User: The nanobody covers a mostly helical patch, rich in acidic side chains, on a nucleotidyltransferase domain-containing protein from Dyadobacter.

Target sequence: MNIKTVSKEFKDEMKSLYGDLLYKVILFGSFARNDFRDDSDVDFLVVLNKDEVRPLPEISKISPVLGEFLSHYHKVFSVVPTSRRKFEDSTMPLYRNIRSEGIEI

Starting nanobody: QVQLVESGGGLVRPGGSLRLSCAASGSNFSDYGFGWYRQAPGKQRELVARIGRFGSTKYADSVKGRFTISRDNAKNAVYLQMNSLKPEDTAVYYCNAKLGVDSEIQYWGQGTQVTVSS

Structure prediction before any mutation:
């Protein structure tokens, strides 16, 4: 599995789902740090140009794509949908870590 | 190269259903995203639905909840299930294949007529 190719394919699917509402797709977690194990999930942040992002509706919209990636690559793909404001401004450790070590696709 | 042949069009009464099929021939079906577009007389061709390589779907507002796009990579086929058809759905329906979301490389079928009339 080539993470650069997979990440571009994932971004292409997000562009199809969201169009201009898509701000960024960011790889984070062990694959971004390059300390992943064979059983590690592939983690993506999906940043949307929306004032408020409710995670469950967006995860439901993305989850069929995650199922196809699992079927094709035999790895679990996880997503965190978020707003542009939260990505840029949140002080939560998750967002600090993503801003520090995440890879924009 | 990909060649696309649509089928399943026809005459149907309002409220009825049709299933369009798009048979794709050529290599690498699974590398393409696919879409259905339609063109009524005197109007511009418009997007009806698209499906990405990994199953993302997008629908025109006018067909949401009534139409469903799907793909079968094993059969090299794309489908459009059209339910609750209205006279406004009358058009020639075209299958489209694109190598990527932003790719200029794309292919079109010849179209299949759908007519919704009493």
């Amino acid at each position: 599995m080539n993470i650069k190719t997979v990440s571009k394919e994932f971004k292409d699917e997000m562009k199809s789902l969201y169009g201009d509402l898509l701000y960024k797709v960011i790889l984070f977690g062990s694959f971004a740090r390059n300390d992943f194990r064979d059983d590690s999930d592939v983690d993506f942040l999906v940043v949307l140009n929306k004032d408020e992002v409710r995670p469950l509706p967006e995860i439901s919209k993305i989850s069929p794509v995650l199922g196809e990636f699992l079927s094709h690559y035999h790895k679990v793909f996880s997503v965190v949908p978020t707003s542009r404001r939260k990505f840029e401004d949140s002080t939560m450790p998750l967002y600090r870590n993503i801003r520090s070590e995440g890879i924009e696709i | 190269q990909v060649q696309l042949v649509e089928s399943g069009g026809g005459l149907v009464r309002p409220g009825g259903s049709l299933r369009l099929s798009c048979a794709a021939s050529g290599s690498n079906f699974s590398d393409y995203g696919f879409g259905w577009y339609r063109q009524a007389p005197g109007k511009q061709r418009e997007l009806v639905a698209r499906i990405g390589r990994f199953g993302s779907t997008k629908y025109a507002d006018s067909v949401k909840g009534r139409f469903t796009i799907s793909r079968d990579n094993a059969k090299n086929a794309v489908y459009l299930q059209m339910n609750s058809l209205k006279p406004e759905d009358t058009a020639v329906y075209y299958c489209n294949a694109k190598l990527g979301v932003d790719s200029e490389i794309q292919y079109w079928g010849q179209g299949t007529q759908v007519t919704v009339s009493s």

What lies on that surface?

Model: One helical stretch of the target presents E9, D12, E13, K15 and S16, and another presents E68, F69, H72 and Y73. The binder meets them with CDR2 (around positions 50 to 58) and CDR3 (around 100 to 102), numbered sequentially along the chain. All structures and binding changes here are computed predictions, unconfirmed by measurement.

User: What does R to G at position 53 do to the binder?

Model: R53 forms a salt bridge with target E9, and its backbone hydrogen-bonds to target E13. The substitution is expected to reduce affinity. No reliable binding pose emerges, perhaps because glycine gives up the charge pairing and loosens the loop.

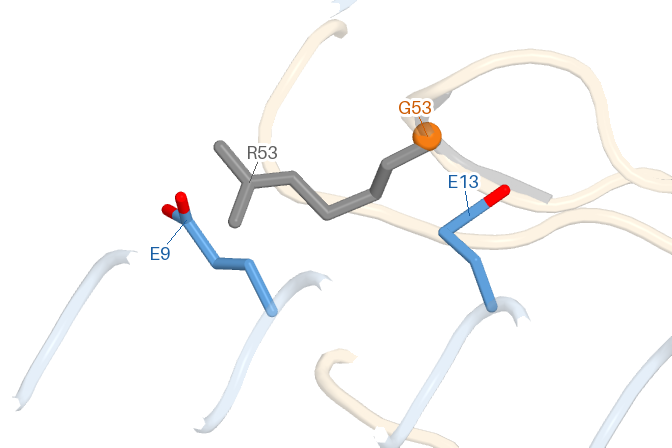
R to G at position 53 near target E9 and E13, with the old side chain gray, the new one orange and target residues blue. In every panel, a dashed line is a polar contact in that particular model; the text follows the consensus of the predictions, so the two can differ.

User: How about F to K at position 54 with G to L at position 55?

Model: F54 rests against target E9, E13, E68, F69, H72 and Y73, and both binder residues hydrogen-bond to E13 through their backbones. Predicted affinity falls, and the pose is uncertain. Lysine may replace the ring poorly, or leucine may strain the loop.

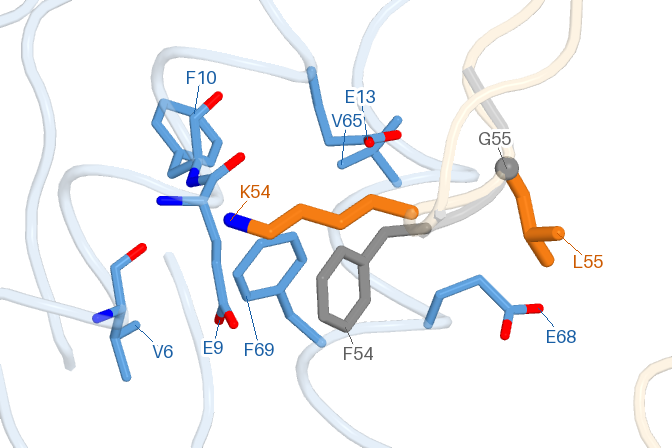
F to K at position 54 and G to L at position 55, overlaid on the earlier pose near target E9, E13 and F69.

User: And G to L at position 52 with F to L at position 54?

Model: G52 only grazes target E13, while F54 spans both helical stretches. This pair is also expected to reduce affinity. With no dependable pose, crowding at 52 and loss of the ring are both possible causes.

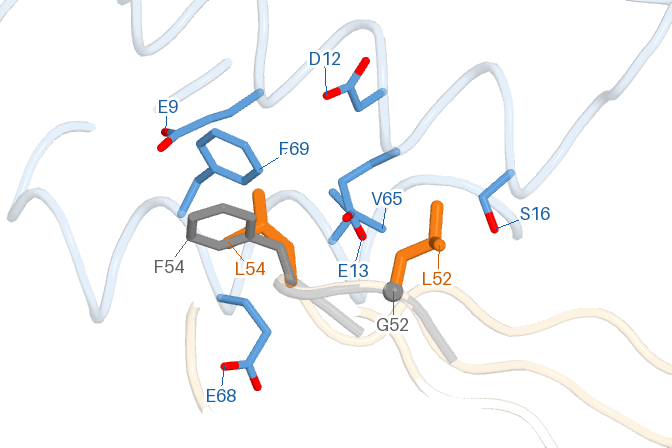
G to L at position 52 and F to L at position 54, overlaid on the earlier pose near target E13, S16 and F69.

User: What about G to D at position 52 alone?

Model: The glycine lies just within reach of target E13. Lower affinity is expected, and the binder finds no clear placement. Aspartate probably brings unwelcome bulk and negative charge beside that glutamate.

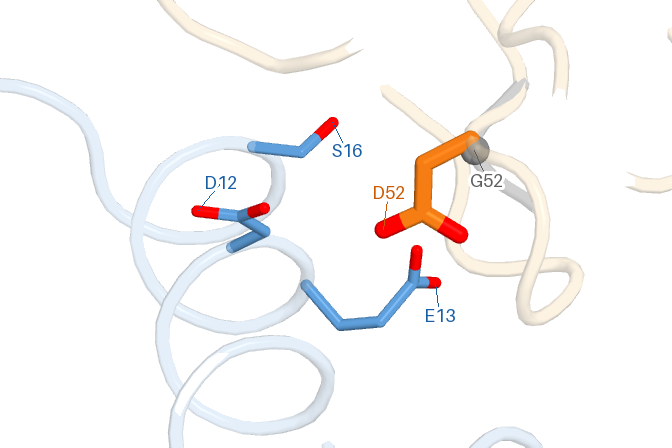
G to D at position 52, overlaid on the earlier pose near target D12, E13 and S16.

User: Suppose we combine R to P at position 53 and F to M at position 54?

Model: These residues supply the salt bridge to target E9 and the broad aromatic contact. The design is expected to lose affinity. Its pose is unresolved, but proline lacks both a charge and a backbone NH, and methionine has no flat ring, so either could matter.

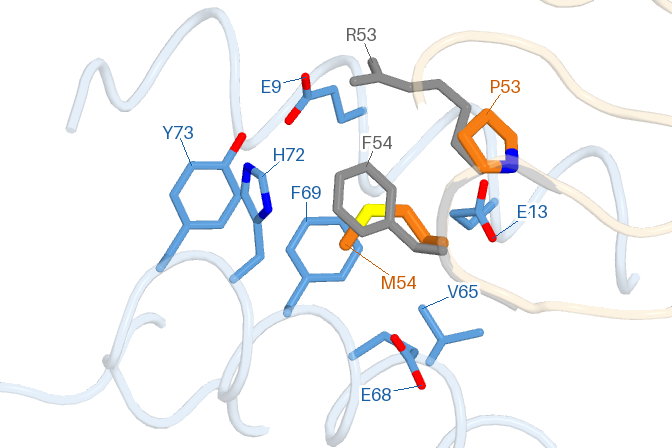
R to P at position 53 and F to M at position 54, overlaid on the earlier pose near target E9, E13 and F69.

User: What comes of R to D at position 53 with V to Q at position 101?

Model: R53 pairs with target E9, and V101 leans on target D12 and K15. The prediction is reduced affinity, without a trustworthy pose. Repulsion between aspartate and E9 is plausible, though glutamine may contribute. The starting nanobody remains the best design so far.

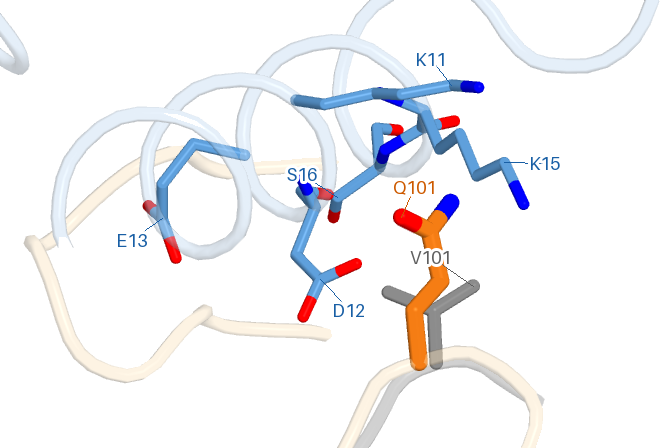
V to Q at position 101, overlaid on the earlier pose near target D12 and K15.

User: How does K to G at position 58 fare with G to S at position 100?

Model: K58 brushes target S16, and G100 has no steady partner. Together the substitutions are expected to enhance affinity greatly, making this the best design so far. G58 and S100 only skim target S16 and D12, respectively, but binder R50 now rests on S16 and binder S56 gains a hydrogen bond to the backbone of target E13. The benefit may be indirect, through better seating of the loops, and cannot be assigned to either substitution.

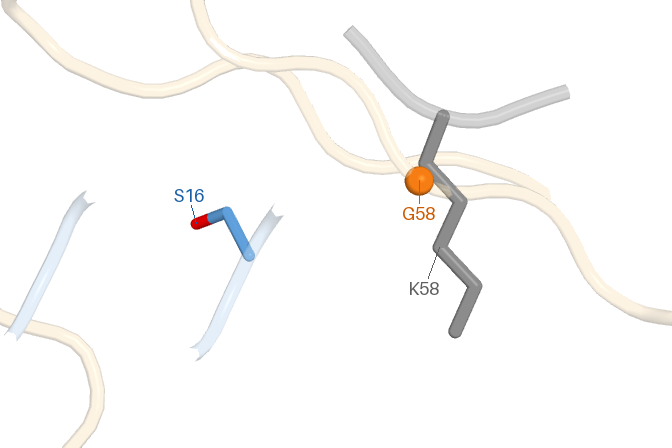
K to G at position 58, near target S16.

User: From there, what about G to N at position 52?

Model: G52 now lightly touches target E13 and S16. A large loss of affinity is expected, with no settled pose. Asparagine is neutral, which suggests that limited room matters here even without charge repulsion.

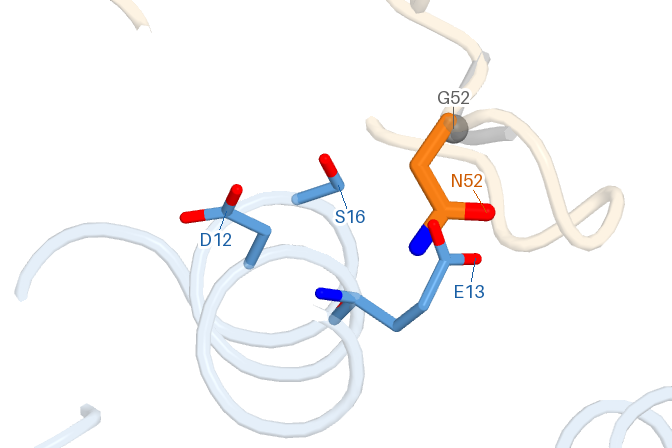
G to N at position 52, overlaid on the earlier pose near target D12, E13 and S16.

User: And F to D at position 54 with D to I at position 102?

Model: F54 covers the patch around target F69. D102 forms a salt bridge with target K15, though it also sits near the like-charged D12. The pair is expected to reduce affinity sharply, and the pose is unreliable. Likely costs are an acid placed among glutamates and the missing partner for K15.

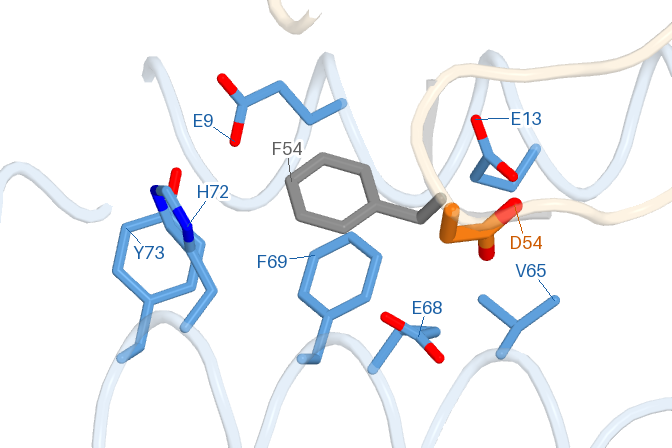
F to D at position 54, overlaid on the earlier pose near target E9, E13, E68 and F69.

User: What happens with S to M at position 56 and V to Y at position 101?

Model: S56 lies against target E13 and hydrogen-bonds to it, while V101 contacts target D12 and K15. Predicted affinity drops steeply. No convincing complex forms, possibly because one or both larger side chains hold the loops off the helix.

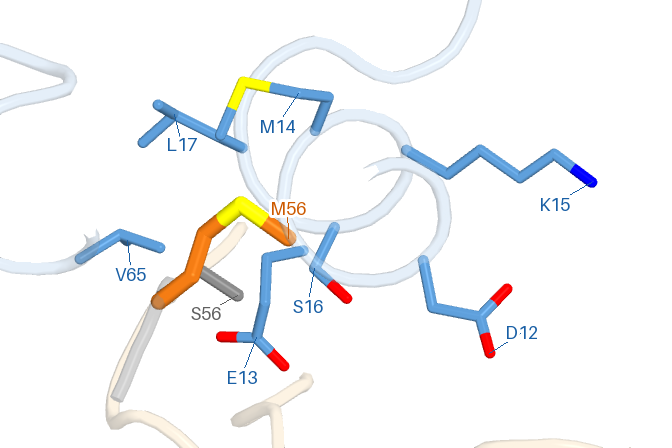
S to M at position 56, overlaid on the earlier pose near target E13, S16 and L17.

User: How about G to A at position 52 with S to G at position 56?

Model: G52 has only glancing contact with target E13 and S16, whereas S56 hydrogen-bonds to E13. The design is expected to enhance affinity substantially and becomes the best design so far. A52 nestles against E13, and the G56 backbone bonds to both E13 and S16. In CDR3, V101 gains a backbone hydrogen bond to target D12, and D102 settles against target K15. A methyl group may fill a small gap while glycine lets the loop lie closer.

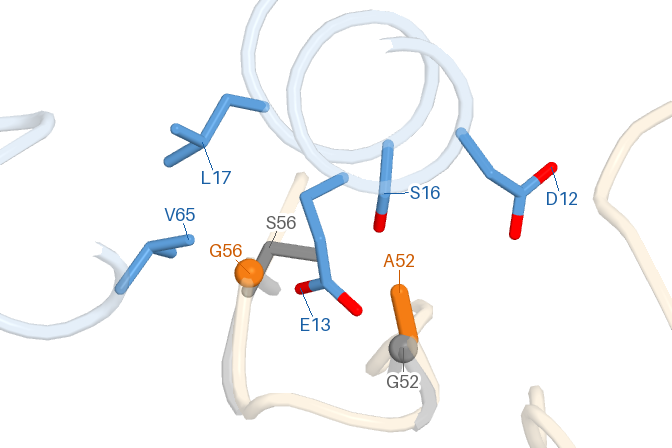
G to A at position 52 and S to G at position 56, near target E13 and S16.

User: With those in place, what about N to D at position 28 and G to S at position 56?

Model: N28, in CDR1, makes no lasting contact, while G56 bonds to target E13 and S16. Much lower affinity is expected. D28 still has no partner. S56 touches target E13 and L17 but lacks the bond to S16. Binder R50 trades its bond to the S16 backbone for another to that residue, G55 loses its bond to E13, and V101 leaves S16. Serine may displace the loop, although an effect of D28 cannot be excluded.

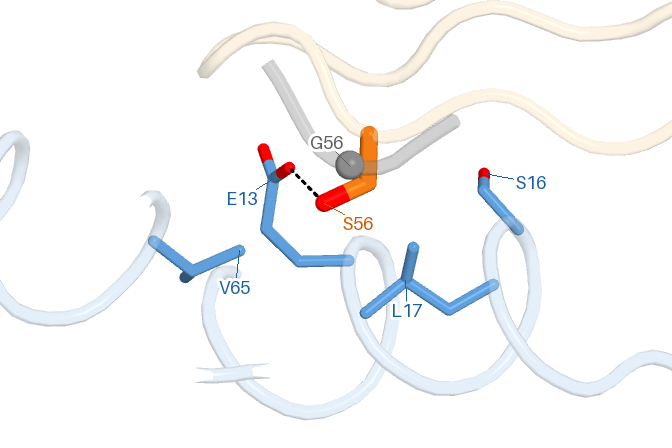
G to S at position 56, near target E13, S16 and L17.

User: What does R to K at position 53 do?

Model: R53 still has its salt bridge to target E9 and backbone bond to target E13. Lysine is expected to enhance affinity, so this is now the best design so far. K53 keeps both interactions, consistent with positive charge suiting this spot, but the contacts do not explain its advantage.

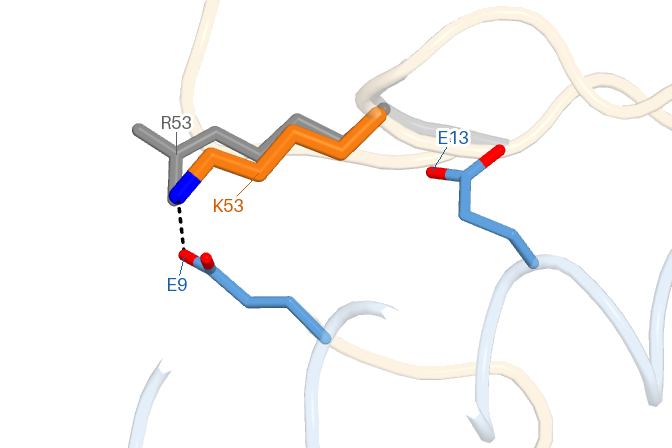
R to K at position 53, near target E9 and E13.

User: And S to Y at position 100?

Model: S100 makes only faint contact with target D12. Tyrosine is expected to reduce affinity severely, leaving the pose undetermined. The ring may be too large to fit beside the helix.

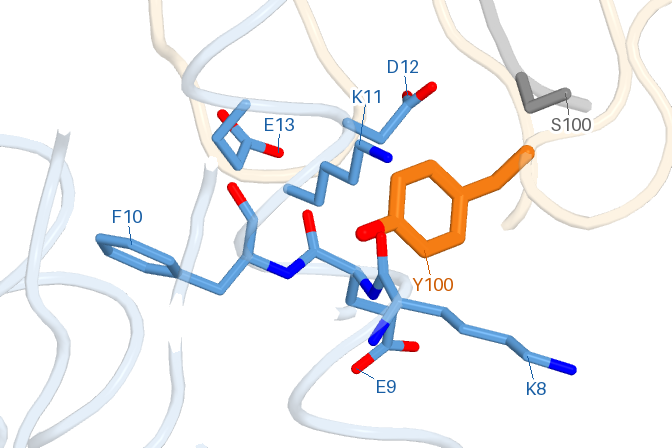
S to Y at position 100, overlaid on the earlier pose near target K8, E9 and D12.

User: What about R to D at position 50?

Model: R50 lies against target S16 and hydrogen-bonds to the backbone of K15 and S16. A major reduction in affinity is expected. D50 makes just a hydrogen bond to S16. Binder K53 gains contact with target E9, but G56 loses its bond to S16 and D102 packs less against K15. Arginine probably donates hydrogen bonds to carbonyls at the helix end, which aspartate cannot do.

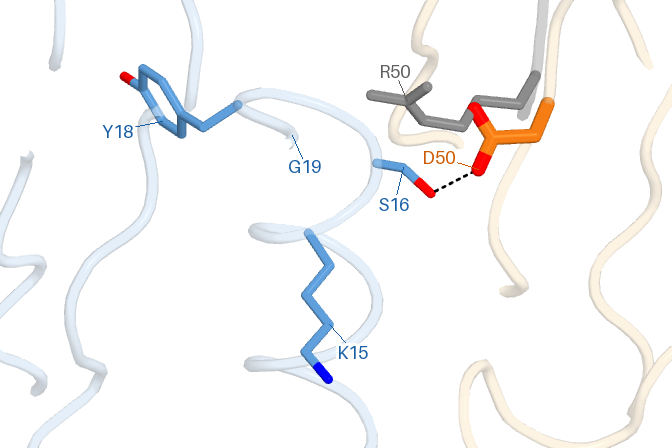
R to D at position 50, near target K15, S16, Y18 and G19.

User: How does G to I at position 55 fare?

Model: G55 hydrogen-bonds to target E13 through its backbone. Predicted affinity is far lower. I55 keeps that bond and reaches target P64, V65 and E68, and binder K53 packs against E9. However, G56 loses its bond to target S16, and D102 abandons target K15 for K11. The added bulk seems to shift the binder, costing more than the new contacts return.

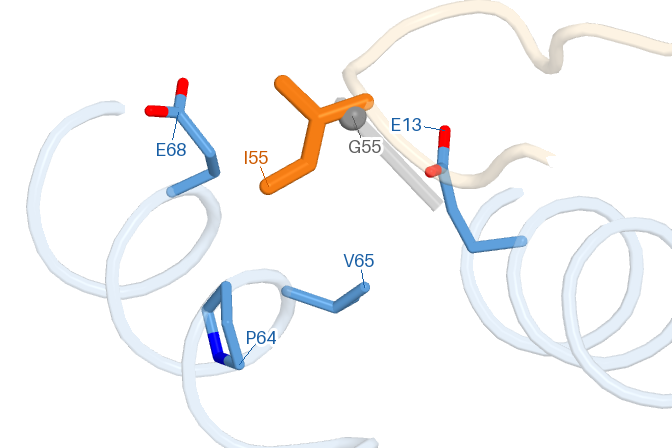
G to I at position 55, near target E13, P64, V65 and E68.

User: And F to L at position 54 with G to F at position 55?

Model: F54 contacts target E9, E13, E68, F69 and H72, and both binder backbones bond to E13. The pair is expected to reduce affinity considerably. No firm pose emerges, so a ring at 55 apparently cannot make up for one removed from 54, and may itself crowd the loop.

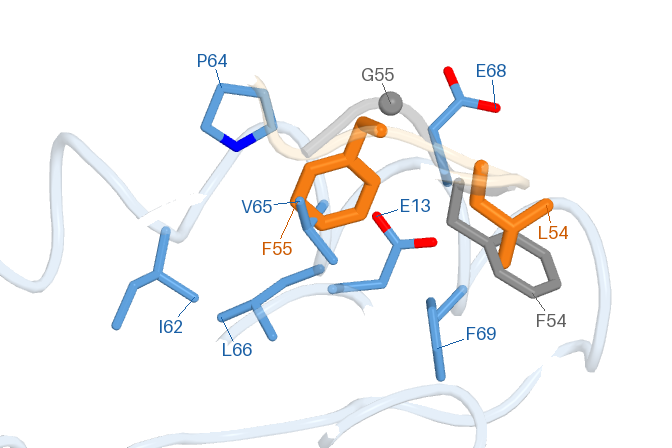
F to L at position 54 and G to F at position 55, overlaid on the earlier pose near target E13, V65 and F69.

User: What follows from I to P at position 51 with A to I at position 52?

Model: I51 just reaches target S16, and A52 sits against target E13. A steep decline in affinity is expected, with the placement in doubt. Proline could distort the strand entering the loop, and isoleucine could overfill the space at 52.

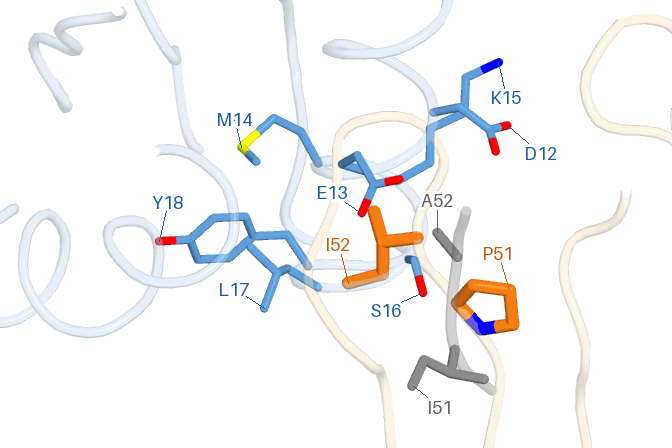
I to P at position 51 and A to I at position 52, overlaid on the earlier pose near target E13 and S16.

User: What about G to S at position 56 with V to E at position 101?

Model: G56 bonds to target E13 and S16. V101 touches target D12, K15 and S16, with a backbone bond to D12. This design is expected to reduce affinity. S56 again contacts E13 and L17 without bonding to S16, and E101 keeps D12 and K15 but loses S16. Binder K53 gains packing on E9, while R50 and G55 lose their bonds to the S16 backbone and E13, respectively. Those recurring losses point toward serine, though it never changes alone.

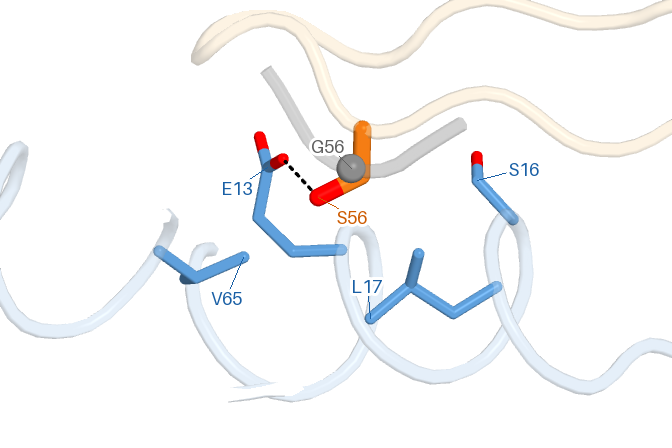
G to S at position 56, near target E13, S16 and L17.

User: Which design is best overall?

Model: The one carrying A52, K53, G56, G58 and S100. Its modelled interface is confident, and it is expected to enhance affinity greatly over the start.

Final nanobody: QVQLVESGGGLVRPGGSLRLSCAASGSNFSDYGFGWYRQAPGKQRELVARIAKFGGTGYADSVKGRFTISRDNAKNAVYLQMNSLKPEDTAVYYCNAKLSVDSEIQYWGQGTQVTVSS

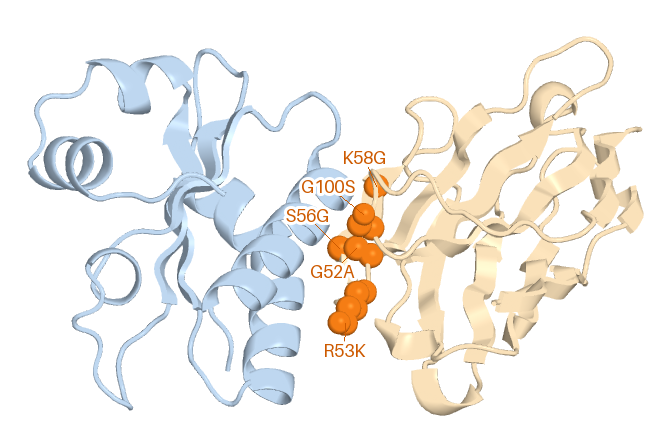
The final complex, with the target pale blue, the binder pale orange and side chains that differ from the start as orange spheres.

User: What does this target want from a binder?

Model: The predictions favor a compact CDR2 whose backbone hydrogen-bonds to target E13 and S16. That means alanine at 52 and glycine at 55, 56 and 58, with G58 bonding backbone to backbone with S16. Around these, they favor arginine at 50 for the backbone of target K15 and S16, a positive residue at 53 (preferably lysine) for target E9, and phenylalanine at 54 against target F69 and its neighbors. In CDR3, they favor a small residue at 100, valine at 101 against target D12, K15 and S16, and aspartate at 102 for K15. Support for 54, 56, 58, 101, 102 and the alanine at 52 comes from paired substitutions, so it is less certain.

The predictions argue against acids at 50 and 52 to 54, anything larger than alanine at 52, and bulk at 55, 56 or 100, even where it adds contacts.